# Exploring a minibinder against thioredoxin

Target, thioredoxin: MQIDELSFDTEVLQSHQLVLVDFWAPWCGPCRMIAPILDEIAQELDIKVVKLNTDENPNLATEYGIRSIPTLMLFKKGQRLDTVIGAVPKSTLMNTIEKYL

Starting binder: GGFIMEEIRKVLKEVFSDLKKGEENEELFKKLEKLIKEYGFDKAKVSYDEKDNILDINLGKYKNGEEVLFANIFLDQEEEDVEILLDLLEKLQ

The predicted pose of the binder on its target:
């Protein structure tokens, strides 16, 4: 699910689910590597996965201090819980996410 | 690991200083790449996007011949960017 600066509050901060936000950009090869892994995780766990294009949403990227991509952030009940920097294996992502389920 | 990180800090400051003067110092870029690899990365490529005034650093690590980390770091040469790079390198190592 693609989101933007207009929908971030509703889809992320006001969500009742655990939300994984994927900060990415079209030119980012590693971002493409993790895309299918994120699709698998969204099907396997009770988690909402959303994607935010940093080229199209520079104000949010600045607000959250995004200086490397991909960056994955976990939110729950409007609170930032954890951050994973870089394209990492699925098992690493699963271990991080499972801490908050 | 403070020794290599201090060398990275010094070189990055020199890179920023040269870029603010409009100068791309290829030798300093290569020196920065070498130091980042010595710190613990298998891939490090430093390049400058003149259009957006962004220093781009592409990093990678392997385990058993497989890529286990890959990231693009981008710095806009603000004073805080030196410590931002050092913090990211430490987290990603």
């Amino acid at each position: 699910m693609q989101i933007d600066e207009l929908s971030f509050d509703t889809e992320v901060l006001q969500s009742h689910q655990l939300v994984l936000v994927d900060f990415w950009a079209p030119w980012c090869g590693p971002c493409r590597m993790i895309a299918p892994i994120l699709d698998e995780i969204a099907q396997e766990l009770d988690i909402k996965v959303v994607k935010l294009n940093t080229d199209e949403n520079p104000n949010l990227a600045t607000e959250y201090g995004i200086r490397s991509i991909p960056t994955l952030m976990l939110f729950k009940k409007g609170q930032r819980l954890d951050t994973v920097i870089g394209a990492v294996p699925k098992s690493t992502l699963m271990n991080t996410i499972e801490k908050y389920l | 690991g403070g020794f290599i990180m201090e060398e990275i800090r010094k070189v990055l400051k020199e890179v920023f200083s040269d870029l603010k003067k409009g100068e791309e110092n290829e030798e300093l870029f290569k020196k920065l790449e070498k130091l980042i690899k010595e710190y613990g990365f298998d891939k490090a490529k430093v390049s400058y996007d003149e259009k957006d005034n962004i220093l781009d650093i592409n990093l990678g690590k392997y385990k058993n011949g497989e890529e286990v980390l890959f990231a693009n770091i981008f710095l806009d040469q603000e004073e805080e960017d030196v410590e931002i790079l050092l913090d990211l390198l430490e987290k990603l190592q």

All structures and binding changes here are computed from modelled interfaces, not measured.

## Mutant 1

What happens to binding when V68I is introduced into the binder?

Prediction: Binding stays about the same. In the binder's third strand, valine and isoleucine alike only graze target A87, V88 and P89. Binder F70 gains contact with target M33, to no clear benefit. The starting binder remains the parent sequence, the best design so far.

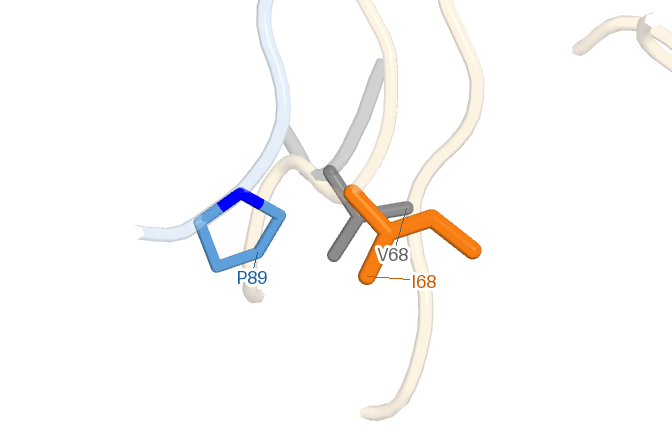
V68I beside target P89, with the old side chain gray, the new one orange and target residues blue. Dashes in these pictures mark polar contacts in a single prediction; the description keeps to bonds found in a majority of the models.

## Mutant 2

Is F74Y tolerated without loss of affinity?

Prediction: No, affinity drops, and the swap is discarded. In the third strand, F74 lies against target I66, R67, S68 and I69 and hydrogen-bonds to R67's backbone. Tyrosine leaves the binding arrangement uncertain, perhaps because its hydroxyl is hard to accommodate there.

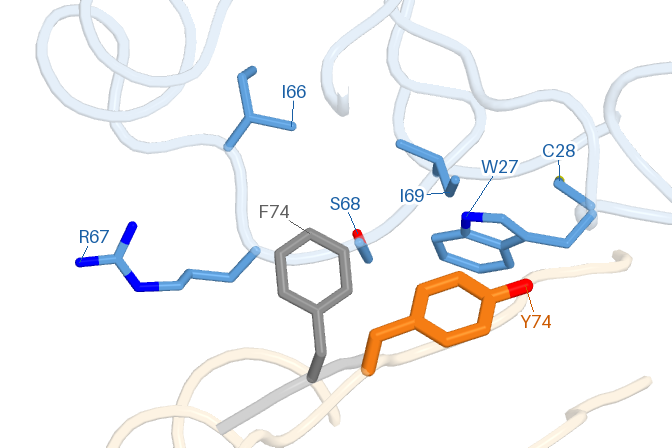
F74Y among target W27, I66, R67, S68 and I69.

## Mutant 3

Would L69G likely compromise the binder's hold on the target?

Prediction: Unlikely; the hold probably stays the same. This third-strand leucine only brushes target I85 through V88, so its side chain seems dispensable. Glycine makes a backbone hydrogen bond with target A87, but the parent sequence stands.

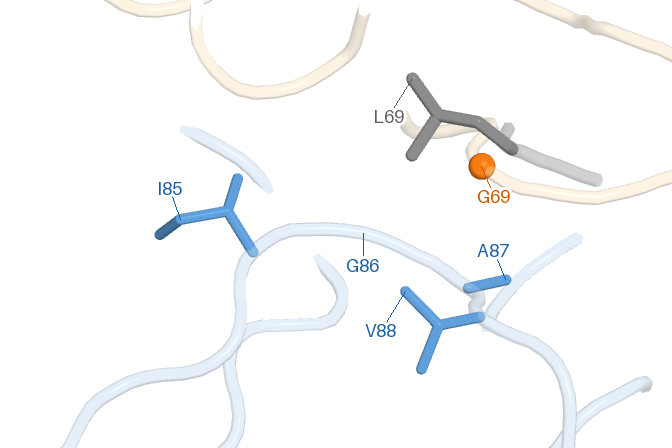
L69G near target I85, G86, A87 and V88.

## Mutant 4

How does binding respond to N72F?

Prediction: Binding stays put. Both residues rest against target W27 and join the third strand to target I69 through a backbone hydrogen bond. The ring finds no new partner, and N72 stays.

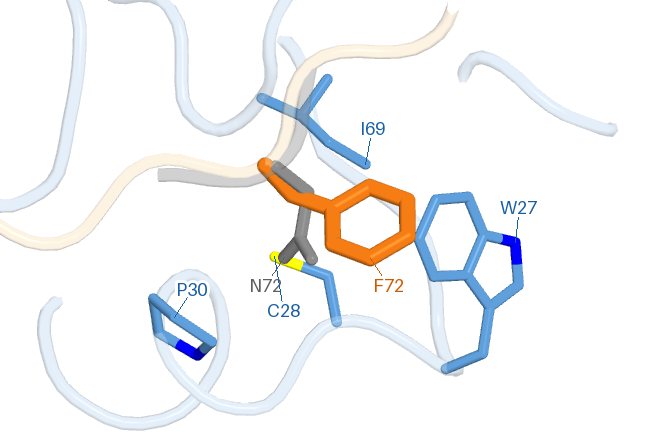
N72F with target W27, C28, P30 and I69.

## Mutant 5

Is I54Q + D76P tolerated without loss of affinity?

Prediction: Yes, and affinity even improves. In the second strand, Q54 lightly touches target W27, where I54 had no lasting contact. Loop residue 76 trades a salt bridge with target R67 for proline packing against it. Binder L88 gains contact with target S68, while F74 loses a hydrogen bond to R67 but keeps their backbone pairing. Proline may steady the loop, though neither swap can be credited alone. Both enter the parent sequence.

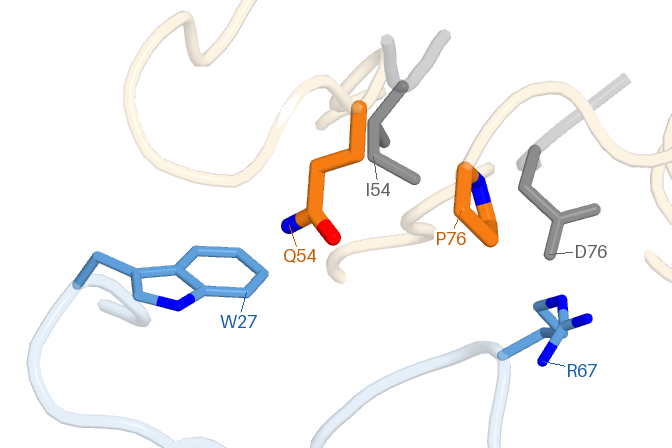
I54Q + D76P with target W27 and R67.

## Mutant 6

Would L75V + D81L likely loosen the binder's hold?

Prediction: Yes, severely, so neither swap is kept. In the parent sequence, third-strand L75 skims target R67, while D81 in the third helix forms a salt bridge with it. The mutant cannot be placed reliably. Losing the charge pair is a plausible cause, but L75V may contribute.

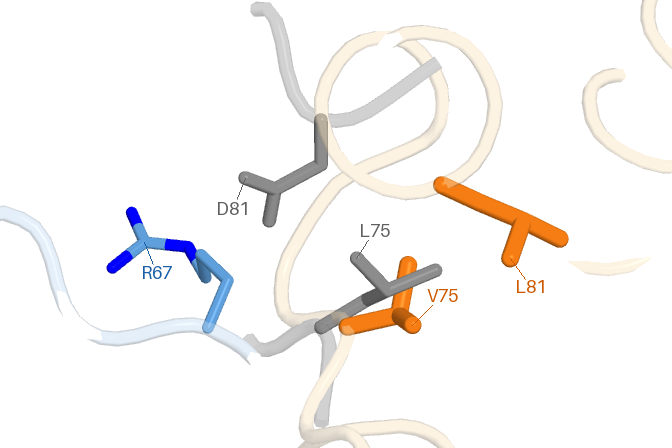
L75V + D81L overlaid on the parent's pose beside target R67.

## Mutant 7

What happens to binding with I73G?

Prediction: Binding decreases sharply, and I73 stays. It makes only glancing contact with target R67 and S68, which does not explain why the mutant lacks a convincing bound structure. Glycine may leave the third strand too flexible or poorly supported.

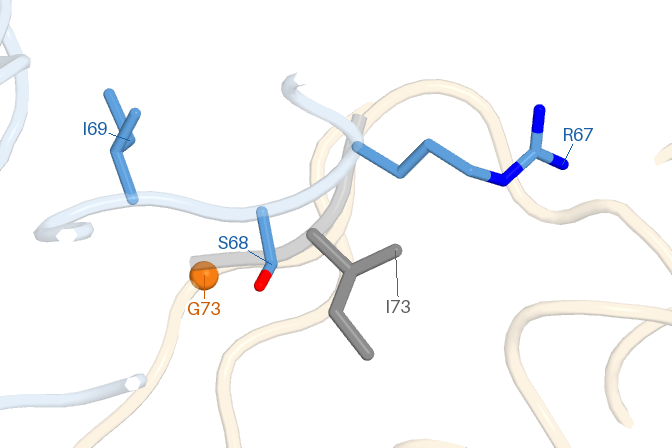
I73G near target R67, S68 and I69.

## Mutant 8

Can the binder take L88V without losing affinity?

Prediction: No, affinity falls, so L88 is retained. From the third helix, leucine reaches target S68 and I85; with valine, the complex becomes uncertain. Valine is shorter and less suited to helices, and either property could matter.

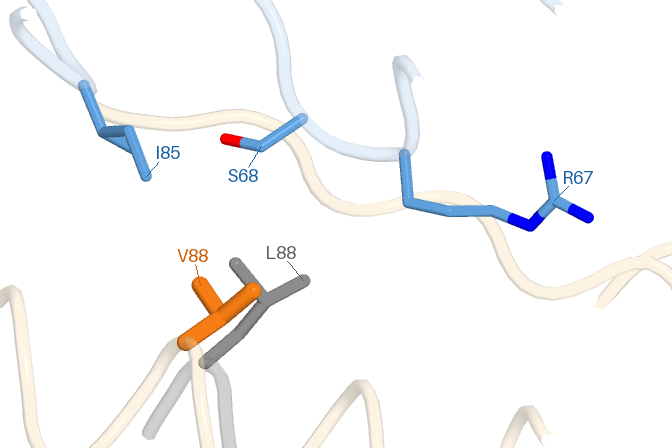
L88V with target R67, S68 and I85.

## Mutant 9

Would D81W likely compromise the hold on thioredoxin?

Prediction: Yes, and badly. Tryptophan cannot replace the salt bridge from binder D81 to target R67, and no dependable binding mode emerges. Together with mutant 6, this suggests the position needs a small or negatively charged side chain. D81 stays.

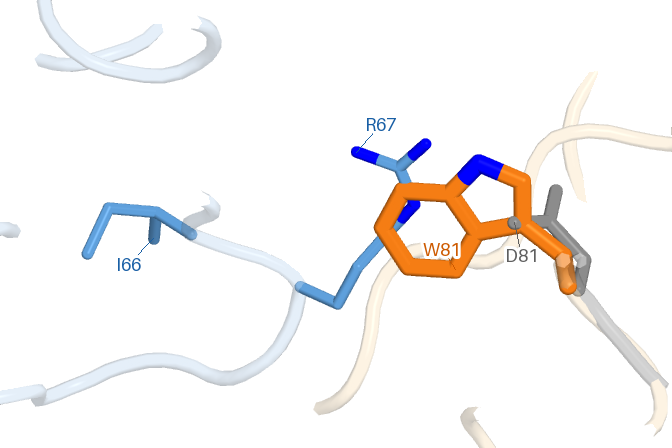
D81W overlaid on the parent's pose near target I66 and R67.

## Mutant 10

What does introducing E80P do to binding?

Prediction: Binding decreases, and the swap is dropped. E80, in the third helix, just reaches target R67, whereas proline makes no consistent target contact. Removing a negative charge near the arginine, or constraining the helix backbone, may account for the loss.

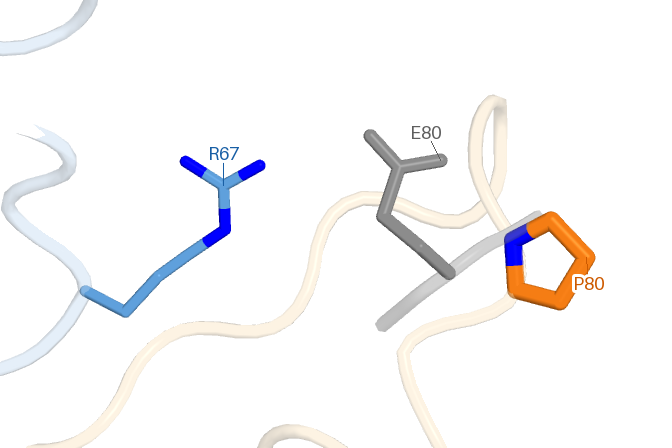
E80P near target R67.

## Mutant 11

Is N72F tolerated now that the parent sequence carries I54Q + D76P?

Prediction: No, much affinity is lost, and N72 remains. Asparagine contacts target W27 and pairs with the backbone of target I69, but the mutant has no trustworthy placement. The same swap is neutral in mutant 4, so context seems to matter. Binder Q54, also near W27, might leave less room for a ring, though the contacts do not establish this.

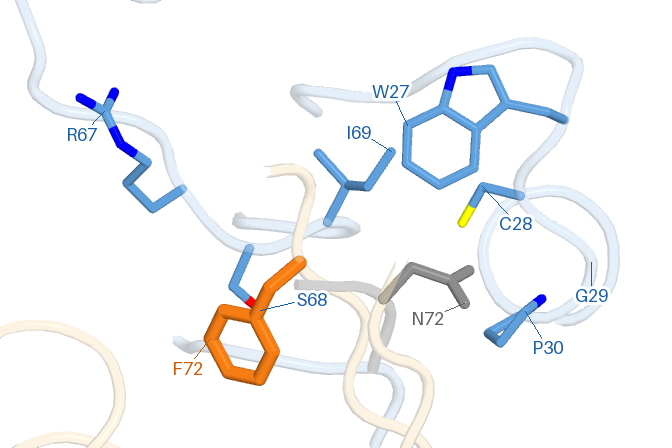
N72F overlaid on the parent's pose near target W27, P30 and I69.

## Mutant 12

Would E83D likely weaken the binder's grip?

Prediction: Unlikely; the grip is probably unchanged. Neither acid engages the target consistently from this spot in the third helix, and the charge is preserved. The parent sequence keeps E83.

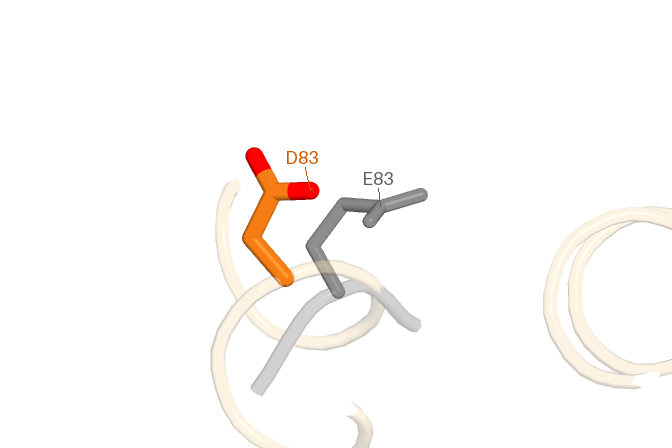
E83D, with no target residue close enough to draw.

## Mutant 13

What happens to binding when F74T is introduced?

Prediction: Binding decreases greatly, so F74 stays. Its ring spans target W27 and the stretch from I66 to I69. Small, polar threonine probably cannot cover that surface, and the mutant's position on the target is unresolved.

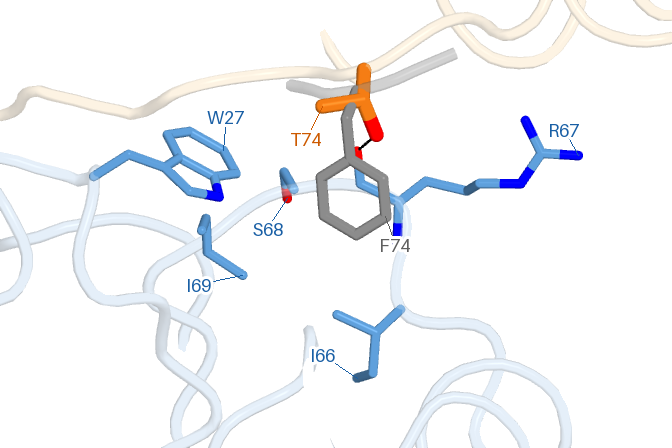
F74T among target W27, I66, R67, S68 and I69.

## Mutant 14

Is I84Q tolerated with affinity intact?

Prediction: No, affinity falls steeply, and I84 is kept. This third-helix isoleucine presses against target R67, while glutamine yields no reliable complex. Arginine has a hydrocarbon stem beneath its charged tip, which may favor a nonpolar neighbor.

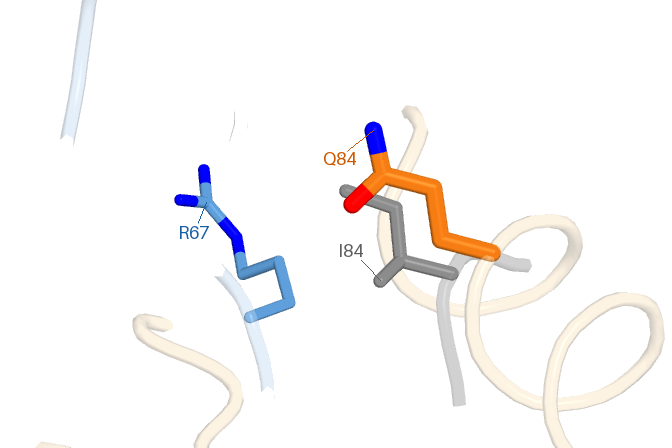
I84Q beside target R67.

## Mutant 15

Would F70T + I73Y likely compromise the hold?

Prediction: Yes, heavily, and both third-strand swaps are discarded. F70 covers target P30 and M33 and pairs with the backbone of target A87; I73 grazes target R67 and S68. The mutant's docking is uncertain. Lost hydrophobic cover, crowding by tyrosine, or both could be responsible.

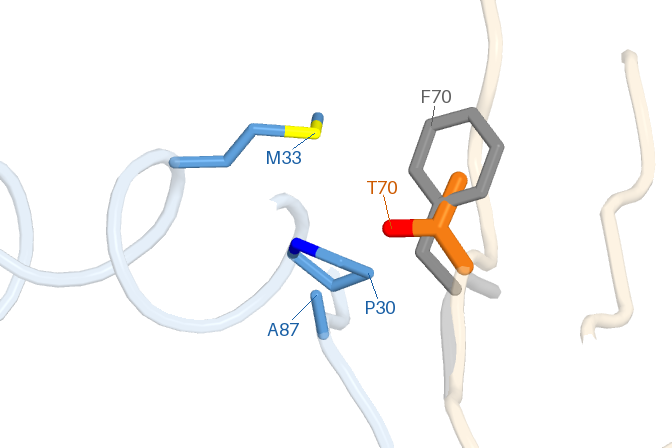
F70T with target P30, M33 and A87.

## Mutant 16

How does binding change with L92F?

Prediction: Binding decreases, so L92 stays. Either side chain reaches target I85 from the third helix, but in the mutant, binder L69 loses its packing against target G86. The larger ring may nudge the neighboring strand out of place.

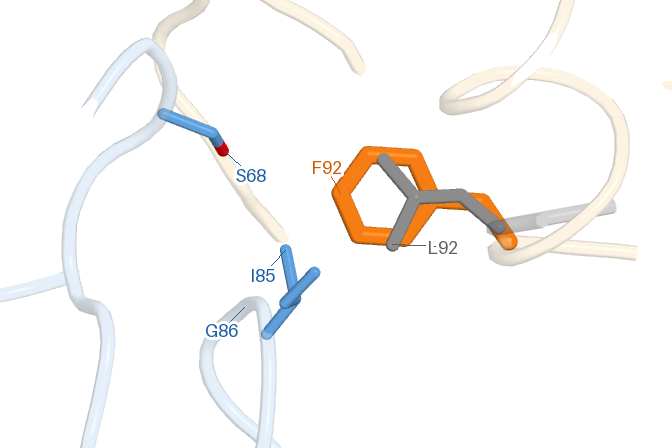
L92F near target S68, I85 and G86.

## Mutant 17

Is D52R tolerated without loss of affinity?

Prediction: Yes, and affinity even improves greatly. Binder D52 sits in a loop close to target D55, putting negative charges side by side. Arginine instead forms a salt bridge with D55 and lies against target W27. Turning repulsion into attraction while adding packing probably explains the gain. R52 joins the parent sequence.

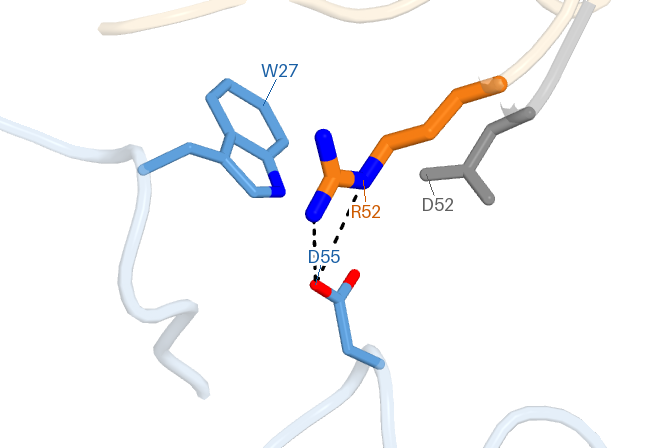
D52R with target W27 and D55.

## Mutant 18

Would N72Y + F74I likely loosen the hold on the target?

Prediction: Yes, it likely loosens, and neither swap is kept. Y72 retains target W27 but exchanges P30 for C28. I74 retains target W27 and I69 but stops packing against I66, R67 and S68. The backbone hydrogen bonds survive, and binder E80 gains a salt bridge with R67. Reduced coverage at 74 may outweigh that gain, though the swaps' effects cannot be separated.

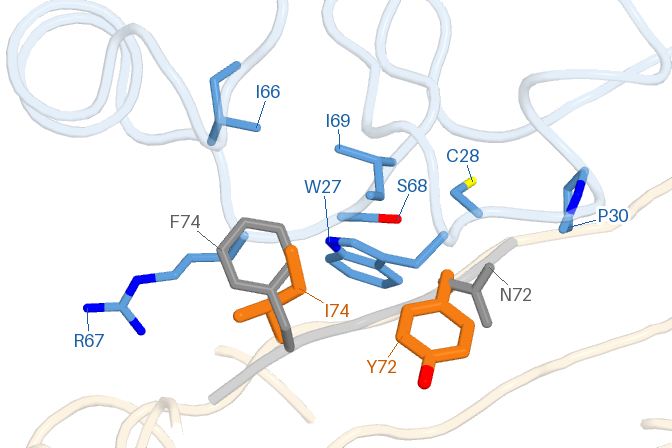
N72Y + F74I among target W27, C28, P30 and I66 through I69.

## Mutant 19

What happens to binding with A71V?

Prediction: Binding increases, and V71 is carried forward. In the third strand, alanine only skirts target P30, S68, I69 and G86, whereas valine settles against G86. Binder L88 loses its packing with target S68. Valine suits strands and may fill the space beside a glycine, which has no side chain.

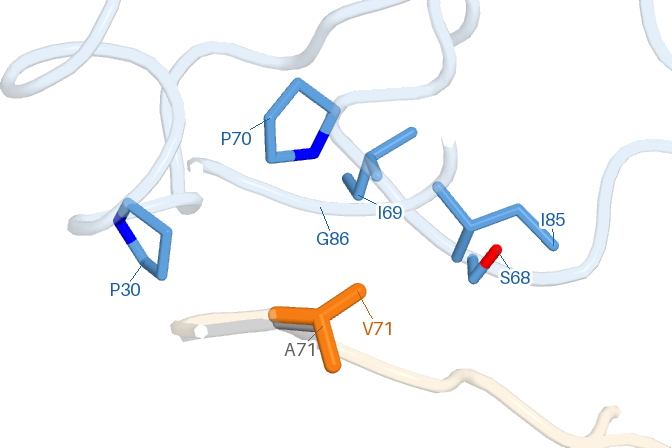
A71V near target P30, S68, I69 and G86.

## What thioredoxin wants from a binder

The top-ranked design carries D52R + I54Q + A71V + D76P and is predicted to bind far better than the start, with a confidently modelled interface.

Final sequence: GGFIMEEIRKVLKEVFSDLKKGEENEELFKKLEKLIKEYGFDKAKVSYDEKRNQLDINLGKYKNGEEVLFVNIFLPQEEEDVEILLDLLEKLQ

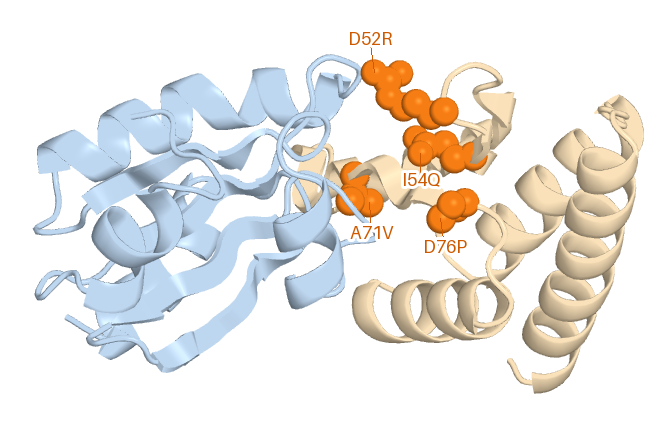
The final complex, with thioredoxin pale blue, the binder pale orange and side chains that differ from the start as orange spheres.

The predictions favor a binder strand whose residues 70, 72 and 74 pair with the backbones of target A87, I69 and R67, respectively. Along it, they favor phenylalanine at 70 over target P30 and M33, valine at 71 against target G86, asparagine at 72 beside target W27, and isoleucine at 73. At 74, phenylalanine fares best, spanning target W27 and I66 through I69.

Around that strand, the modelled preference is for complementary charges backed by nonpolar packing. Binder R52 meets target D55 and W27, binder D81 pairs with target R67 while P76 and I84 lie against it, and binder L92 covers target I85.

The predictions argue against an acid facing target D55, a hydrophobic replacement for binder D81, or polar replacements at binder positions 74 and 84. They also disfavor glycine at 73, proline at 80, valine at 88, phenylalanine at 92 and, once Q54 and P76 are present, an aromatic ring at 72. Binder positions 68, 69 and 83 appear forgiving, at least for the swaps tried.